# Minibinder design against an Actinomyces divergent AAA domain protein

Target, a divergent AAA domain protein from Actinomyces: MIVDEQDLLEALARLELEGGDCLDLEAKTFSEYSRDALGQTLSAFANLPSGGTILLGVNPVAVVGIQDPREQIQALVSQARQGFSTEILVDVRSIELEGRTVVVANVQEVPTNAKPCRWKENGASYLRQYDGDYRMSFQEEQ

Starting binder: AEIDLLELLLRYYMKRGDPRMLDKLMRKAGKRNPKYRKIIRKFFKERKHRKKKGKRKRKRRRRR

This is the structural model for those sequences.
Amino acid sequence: MIVDEQDLLEALARLELEGGDCLDLEAKTFSEYSRDALGQTLSAFANLPSGGTILLGVNPVAVVGIQDPREQIQALVSQARQGFSTEILVDVRSIELEGRTVVVANVQEVPTNAKPCRWKENGASYLRQYDGDYRMSFQEEQ
Amino acid sequence: AEIDLLELLLRYYMKRGDPRMLDKLMRKAGKRNPKYRKIIRKFFKERKHRKKKGKRKRKRRRRR
């Protein structure tokens, strides 16, 4: 769980050392944001043991920042509450790095009896794997 | 303007005094992207220069 600047810097260091491919960490810039892509990542982290964290305003080479962090936070919280087959609990906050705002969403794993958590009520569910989010097969959903 | 992530992390761990993380970051970043080799050389020179200044400050002339 990332709650302050030190946590964020240490997570970014881990992301750098792992070449941008972390099981429980996803970094996105604002231009990489899409409601469907975020929904897929939220579903995948909600199905992942111990959940995961989404960073908005960074990529593997730079801290870009978020221009309107309140709007991004409100949208992310609303999506987590209403957009899934079961509500996803998130801790969403902004953290400043060198005068740039990074939005941090800590995503809690859903209870086992609510798995698989689906993006949209009757939509696909997703599995977090080393290099991204993958739609679960029928067998994986069992 | 963007802030270079590798430079930010190197500055953070240099301030914290964590030589293991500095070495890991420099080694991994240098292998992944040749662009980072220039940044790594800068910090290597800066770190070496600070060590020389620190040794000069701790060297005392014995006076009677």

All structures and effects on binding described here were computed predictions, not measurements.

## 1. E2->W and L5->I

Introducing E2->W and L5->I into the binder's N-terminal loop and first helix was predicted to leave binding intact. W2 stayed against target A62 but left V64. I5 kept the backbone hydrogen bond to target V61 and traded L12 for V63, so a similarly sized aliphatic side chain seemed acceptable there. The starting design remained the template, the best design so far.

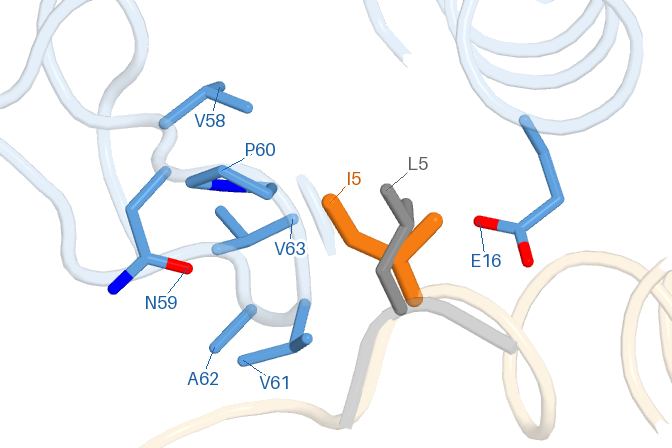
L5->I beside target V61, A62 and V63, with the old side chain gray, the new one orange and target residues blue. Here and below, any dashes link polar atoms that lie close in one sampled model; only those that persist from model to model count as bonds in the text.

## 2. L9->V and K28->D

The predicted effect of L9->V and K28->D was weaker binding. In helix 1, the binder's L9 had reached target L9, L12, A13 and E16, whereas valine reached only L12 and A13. In helix 2, D28 hardly met target L17, which the longer lysine had rested against. Either shortening could have cost nonpolar contact, and neither was kept.

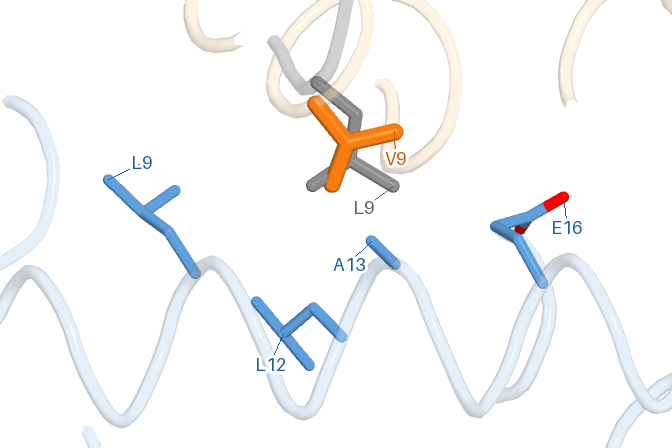
Binder L9->V with target L9, L12, A13 and E16.

## 3. Y36->N and I39->V

With Y36->N and I39->V, both in helix 3, the binder was predicted to grip the target better. Y36 had lain against target V61, while N36 only grazed E16, and position 39 made no lasting contact before or after. Binder R11 gained a salt bridge to target E98, but that had also appeared in step 1 without benefit, so the contacts did not explain the gain. This variant became the template.

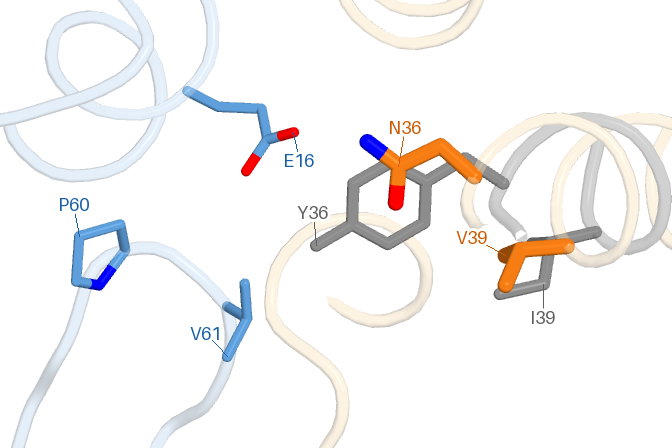
Y36->N and I39->V with target E16, P60 and V61.

## 4. L5->H and L25->F

With L5->H and L25->F, the binder ranked far below the template in predicted binding. H5 added hydrogen bonds to the target backbone at N59, A62 and V63 but lost L12. In helix 2, F25 touched target E16 and L17 as leucine had, while binder K24 came away from L17. Burying a polar ring at position 5 may have cost more than its bonds repaid, though F25 could also have contributed. Both were dropped.

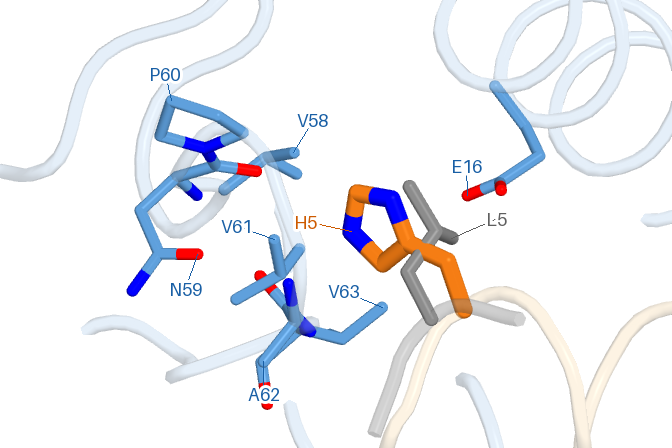
L5->H with target E16 and the V58 to V63 stretch.

## 5. L6->V and R16->K

Between the template and the variant carrying L6->V and R16->K in helix 1, the better predicted binder was the variant. V6 largely withdrew from target E16, and K16 preserved the salt bridge to target E10. Binder Y12 and Y13 both gained hydrogen bonds to E10, although binder L9 lost touch with target L9. Fuller pairing of the E10 carboxylate may have helped, but the same bonds had not rescued step 4. Both replacements joined the template.

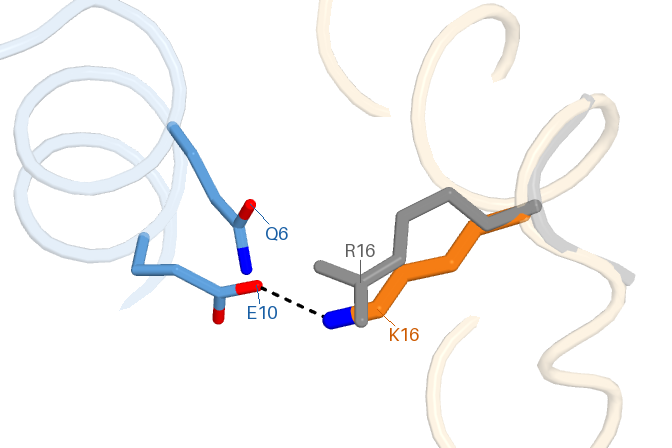
R16->K with target Q6 and E10.

## 6. L8->Y and N36->K

Adding L8->Y and N36->K was expected to make binding much weaker. In helix 1, Y8 retained leucine's contacts with target L9 and E98 and hydrogen bonded to E5, while K36 made no lasting contact. However, binder R11 lost its salt bridge to E98, Y12 its hydrogen bond to E10, and L9 its contact with E16. The larger ring may have displaced the helix. The template stood.

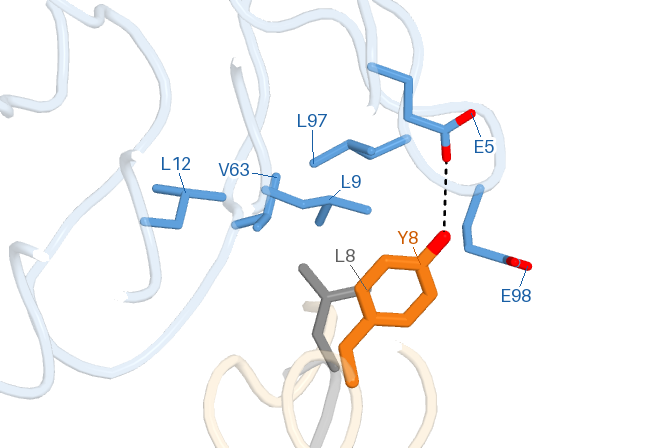
L8->Y with target E5, L9, L12, V63, L97 and E98.

## 7. L5->F and M26->I

Introducing L5->F and M26->I lowered predicted binding sharply. F5 kept leucine's contacts with target L12 and V61, including the backbone bond, and also reached L15, V58, P60, A62 and V63. Position 26, in helix 2, had no steady partner on the target either way. The wider contact may have meant crowding, though an effect of I26 on the binder's fold could not be excluded. Neither was kept.

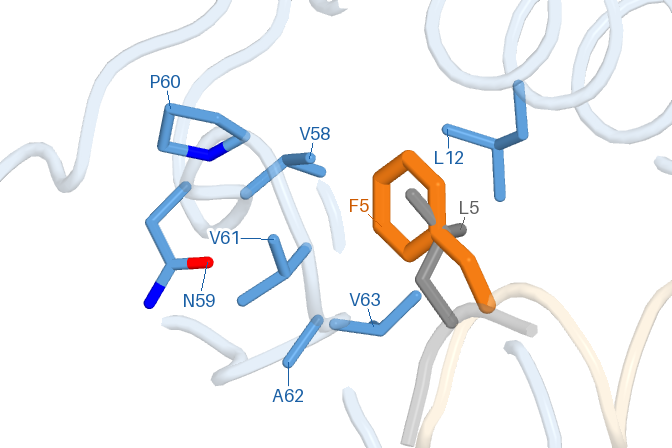
L5->F with target L12 and V58 to V63.

## 8. L5->F and R32->K

The computed effect of L5->F with R32->K was far weaker binding. F5 sat as in step 7. In helix 2, K32 retained the salt bridge to target E16 and exchanged contact with G19 for a hydrogen bond to the P60 backbone. With the charge pair preserved, phenylalanine was the stronger suspect. The template was unchanged.

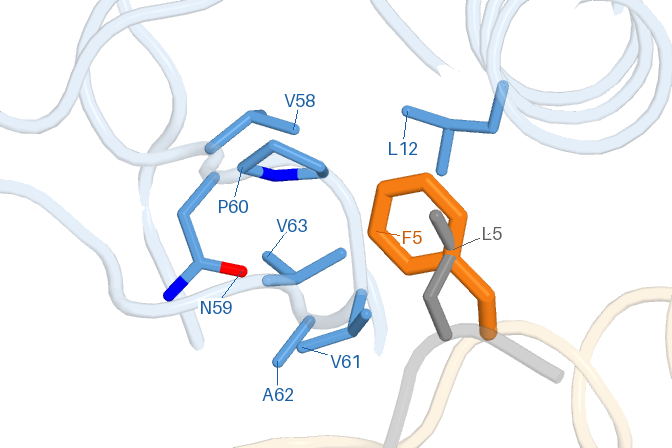
L5->F beside target L12, P60, V61 and neighboring loop residues.

## 9. L5->F and Y12->H

With L5->F and Y12->H, the binder was predicted to grip the target far worse. F5 made the same broad contacts again. In helix 1, the shorter H12 still touched target L9 but lost tyrosine's contact and hydrogen bond with E10. That may have hurt, yet similar losses with different partner replacements suggested that phenylalanine itself fitted poorly. Both were discarded.

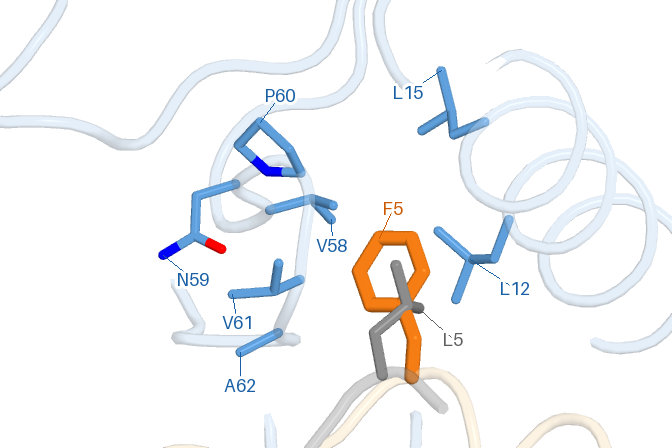
L5->F with target L12, L15 and V58 to A62.

## 10. A1->W and R11->Y

With A1->W and R11->Y, the binder fell far below the template in predicted binding. At the N-terminus, W1 kept the backbone hydrogen bond to target R100, and its ring found no partner. In helix 1, uncharged Y11 gave up the salt bridge to target E98 and made no steady contact instead. That lost charge pair was a plausible cause, though it was not tested alone. Neither was carried forward.

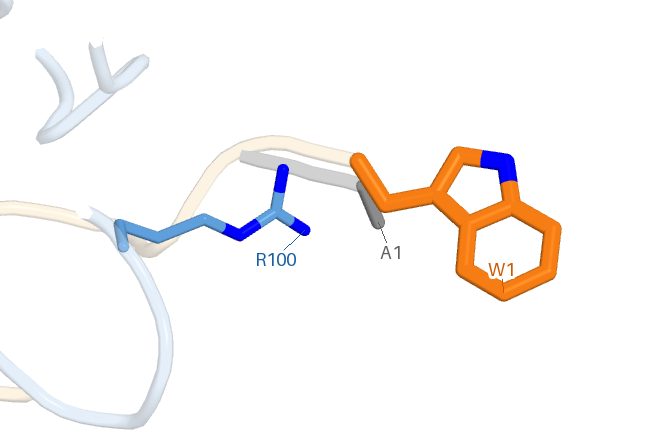
A1->W beside target R100.

## 11. I3->W and A29->H

Of the template and the variant with I3->W and A29->H, the template was by far the better predicted binder. In the N-terminal loop, I3 had formed a backbone hydrogen bond with target V63 and nestled against E98 and R100. W3 lost all of this, and binder A1 and E2 also detached, suggesting that the indole did not fit. In helix 2, H29 turned alanine's contact with target E16 into a hydrogen bond, evidently too little to compensate. The template was retained.

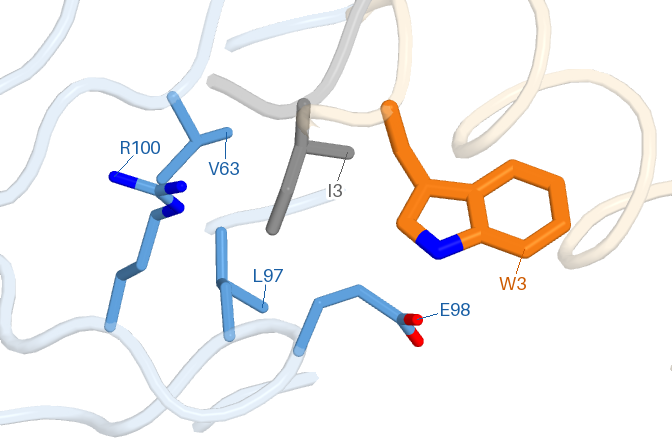
I3->W with target V63, L97, E98 and R100.

## 12. A1->V and L9->M

Adding A1->V and L9->M was expected to weaken binding greatly. V1 kept the backbone bond to target R100, and M9 met target L12, A13 and E16 just as leucine had. Elsewhere, binder Y13 lost target E10 and K24 lost L17, while L5, L8 and Y12 picked up contacts. The binder may have settled differently, but the contacts did not account for so large a drop. Both were set aside.

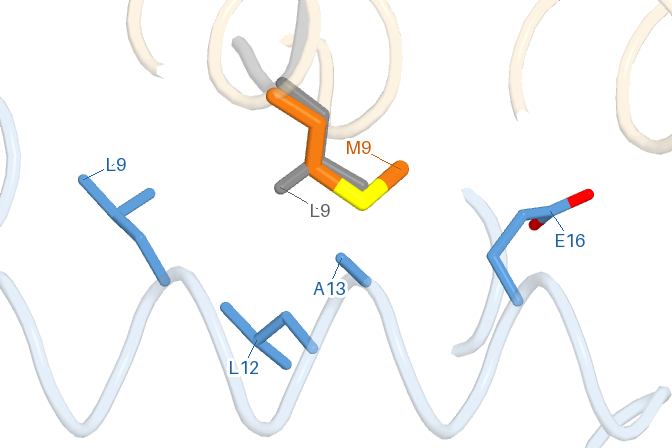
Binder L9->M with target L9, L12, A13 and E16.

## 13. L9->Y and R11->F

Introducing L9->Y and R11->F lowered predicted binding severely. The binder could no longer be placed reliably, so the new contacts were unknown. Tyrosine may have been too bulky for leucine's place against target L12, A13 and E16, and phenylalanine could not supply a salt bridge to E98. The template stayed.

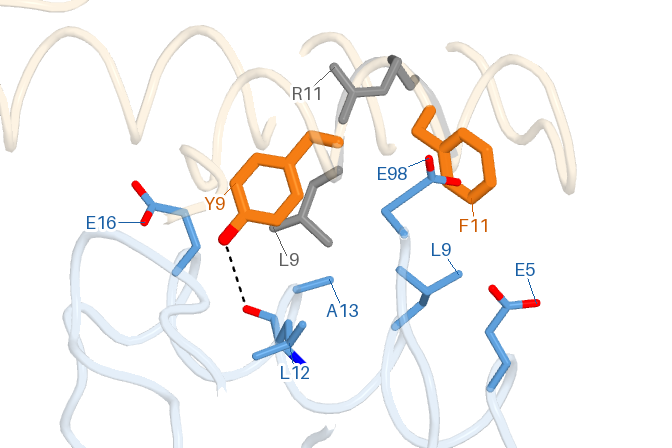
Binder L9->Y and R11->F with target E5, L9, L12, A13, E16 and E98.

## 14. E2->R and Y13->R

The predicted effect of E2->R and Y13->R was much weaker binding. No dependable binding mode emerged. E2 had lain against target A62 and V64, while Y13, in helix 1, had covered A13 and hydrogen bonded to E10. Since position 2 had accepted tryptophan, losing the tyrosine seemed the likelier cause, but the charge reversal could also have mattered. Neither was kept.

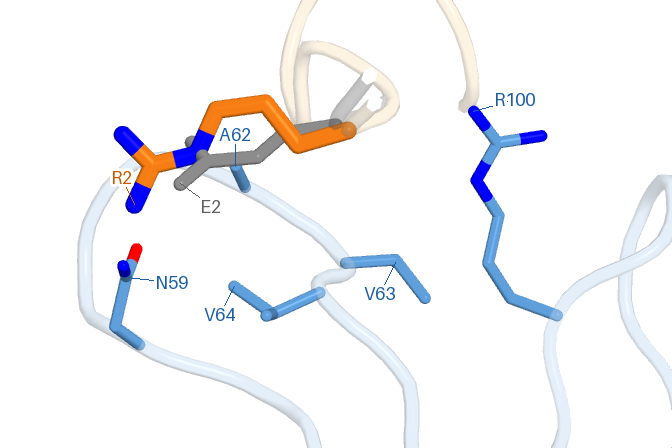
E2->R with target N59, A62, V63, V64 and R100.

## 15. L5->A and M21->A

With L5->A and M21->A, the binder was predicted to grip the target worse. A5 held on to target V61 and its backbone but fell short of L12. In helix 2, A21 lost methionine's contact with target L17, and binder L25 left L17 too. Both truncations removed hydrophobic contact, so either could have been responsible. The template was kept.

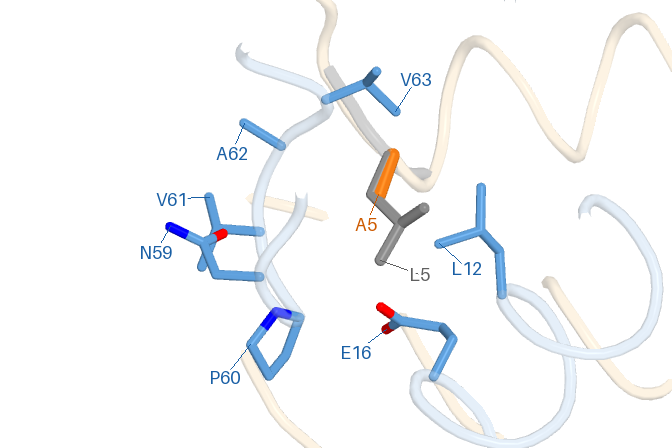
L5->A with target L12, E16 and N59 to V63.

## 16. E2->P and R32->K

With E2->P and R32->K, the binder ranked alongside the template in predicted binding. P2 touched target V64 but no longer A62, and K32 kept the E16 salt bridge while leaving G19. Binder K24 and A29 lost their contacts with target L17 and E16, respectively, without evident net cost. This tolerance of K32 further implicated F5 in step 8. The template did not change.

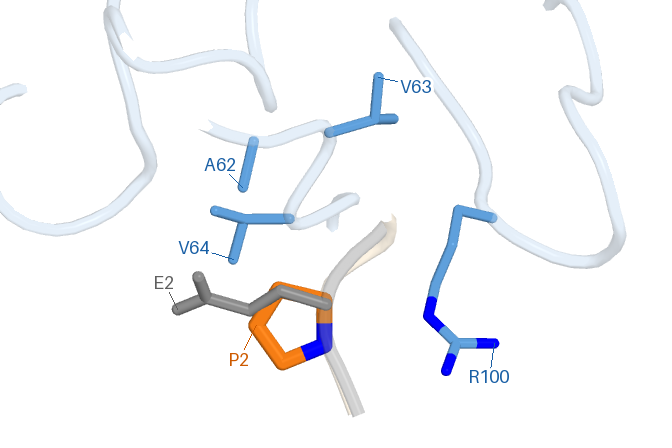
E2->P with target A62, V63, V64 and R100.

## The best design and what the target favored

The best design came from step 5. It carried L6->V, R16->K, Y36->N and I39->V and was predicted to bind far better than the start, with a confidently modelled interface.

Final binder: AEIDLVELLLRYYMKKGDPRMLDKLMRKAGKRNPKNRKVIRKFFKERKHRKKKGKRKRKRRRRR

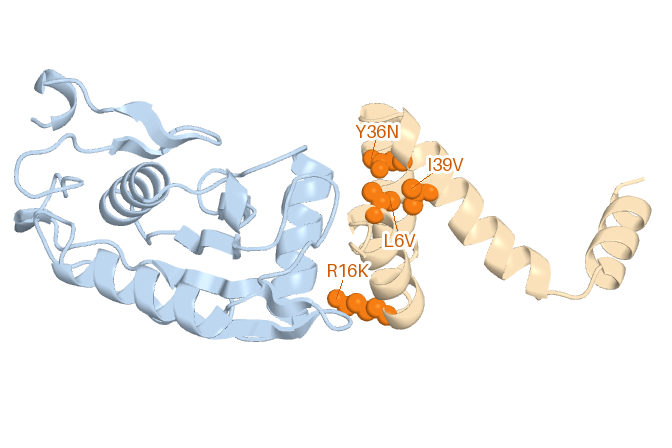
The final complex, with the target pale blue, the binder pale orange and side chains that differ from the start as orange spheres.

Because replacements came in pairs, preferences at single positions remained inferences. The predictions favored an N-terminal segment held by backbone hydrogen bonds, from binder positions 1, 3 and 5 to target R100, V63 and V61. Medium aliphatic side chains suited the core: isoleucine at 3, leucine or isoleucine at 5, and leucine at 8 and 9, along the surface formed by target L9, L12, A13, V61 and E98. In helix 2, binder M21, L25 and K28 covered target L17.

Around that core, the predictions favored partners for the target's glutamates: binder R11 for E98, Y12, Y13 and K16 for E10, and arginine or lysine at 32 for E16. Position 2 accepted tryptophan or proline, and position 36 needed no aromatic contact.

The predictions disfavored variants with rings at binder positions 3, 5, 8 or 9, shortened side chains at 5 or 9, or no positive charge at 11. Even methionine at 9 and larger residues at 1 appeared only in much poorer designs. Extra contacts or hydrogen bonds alone were no guide to better predicted binding.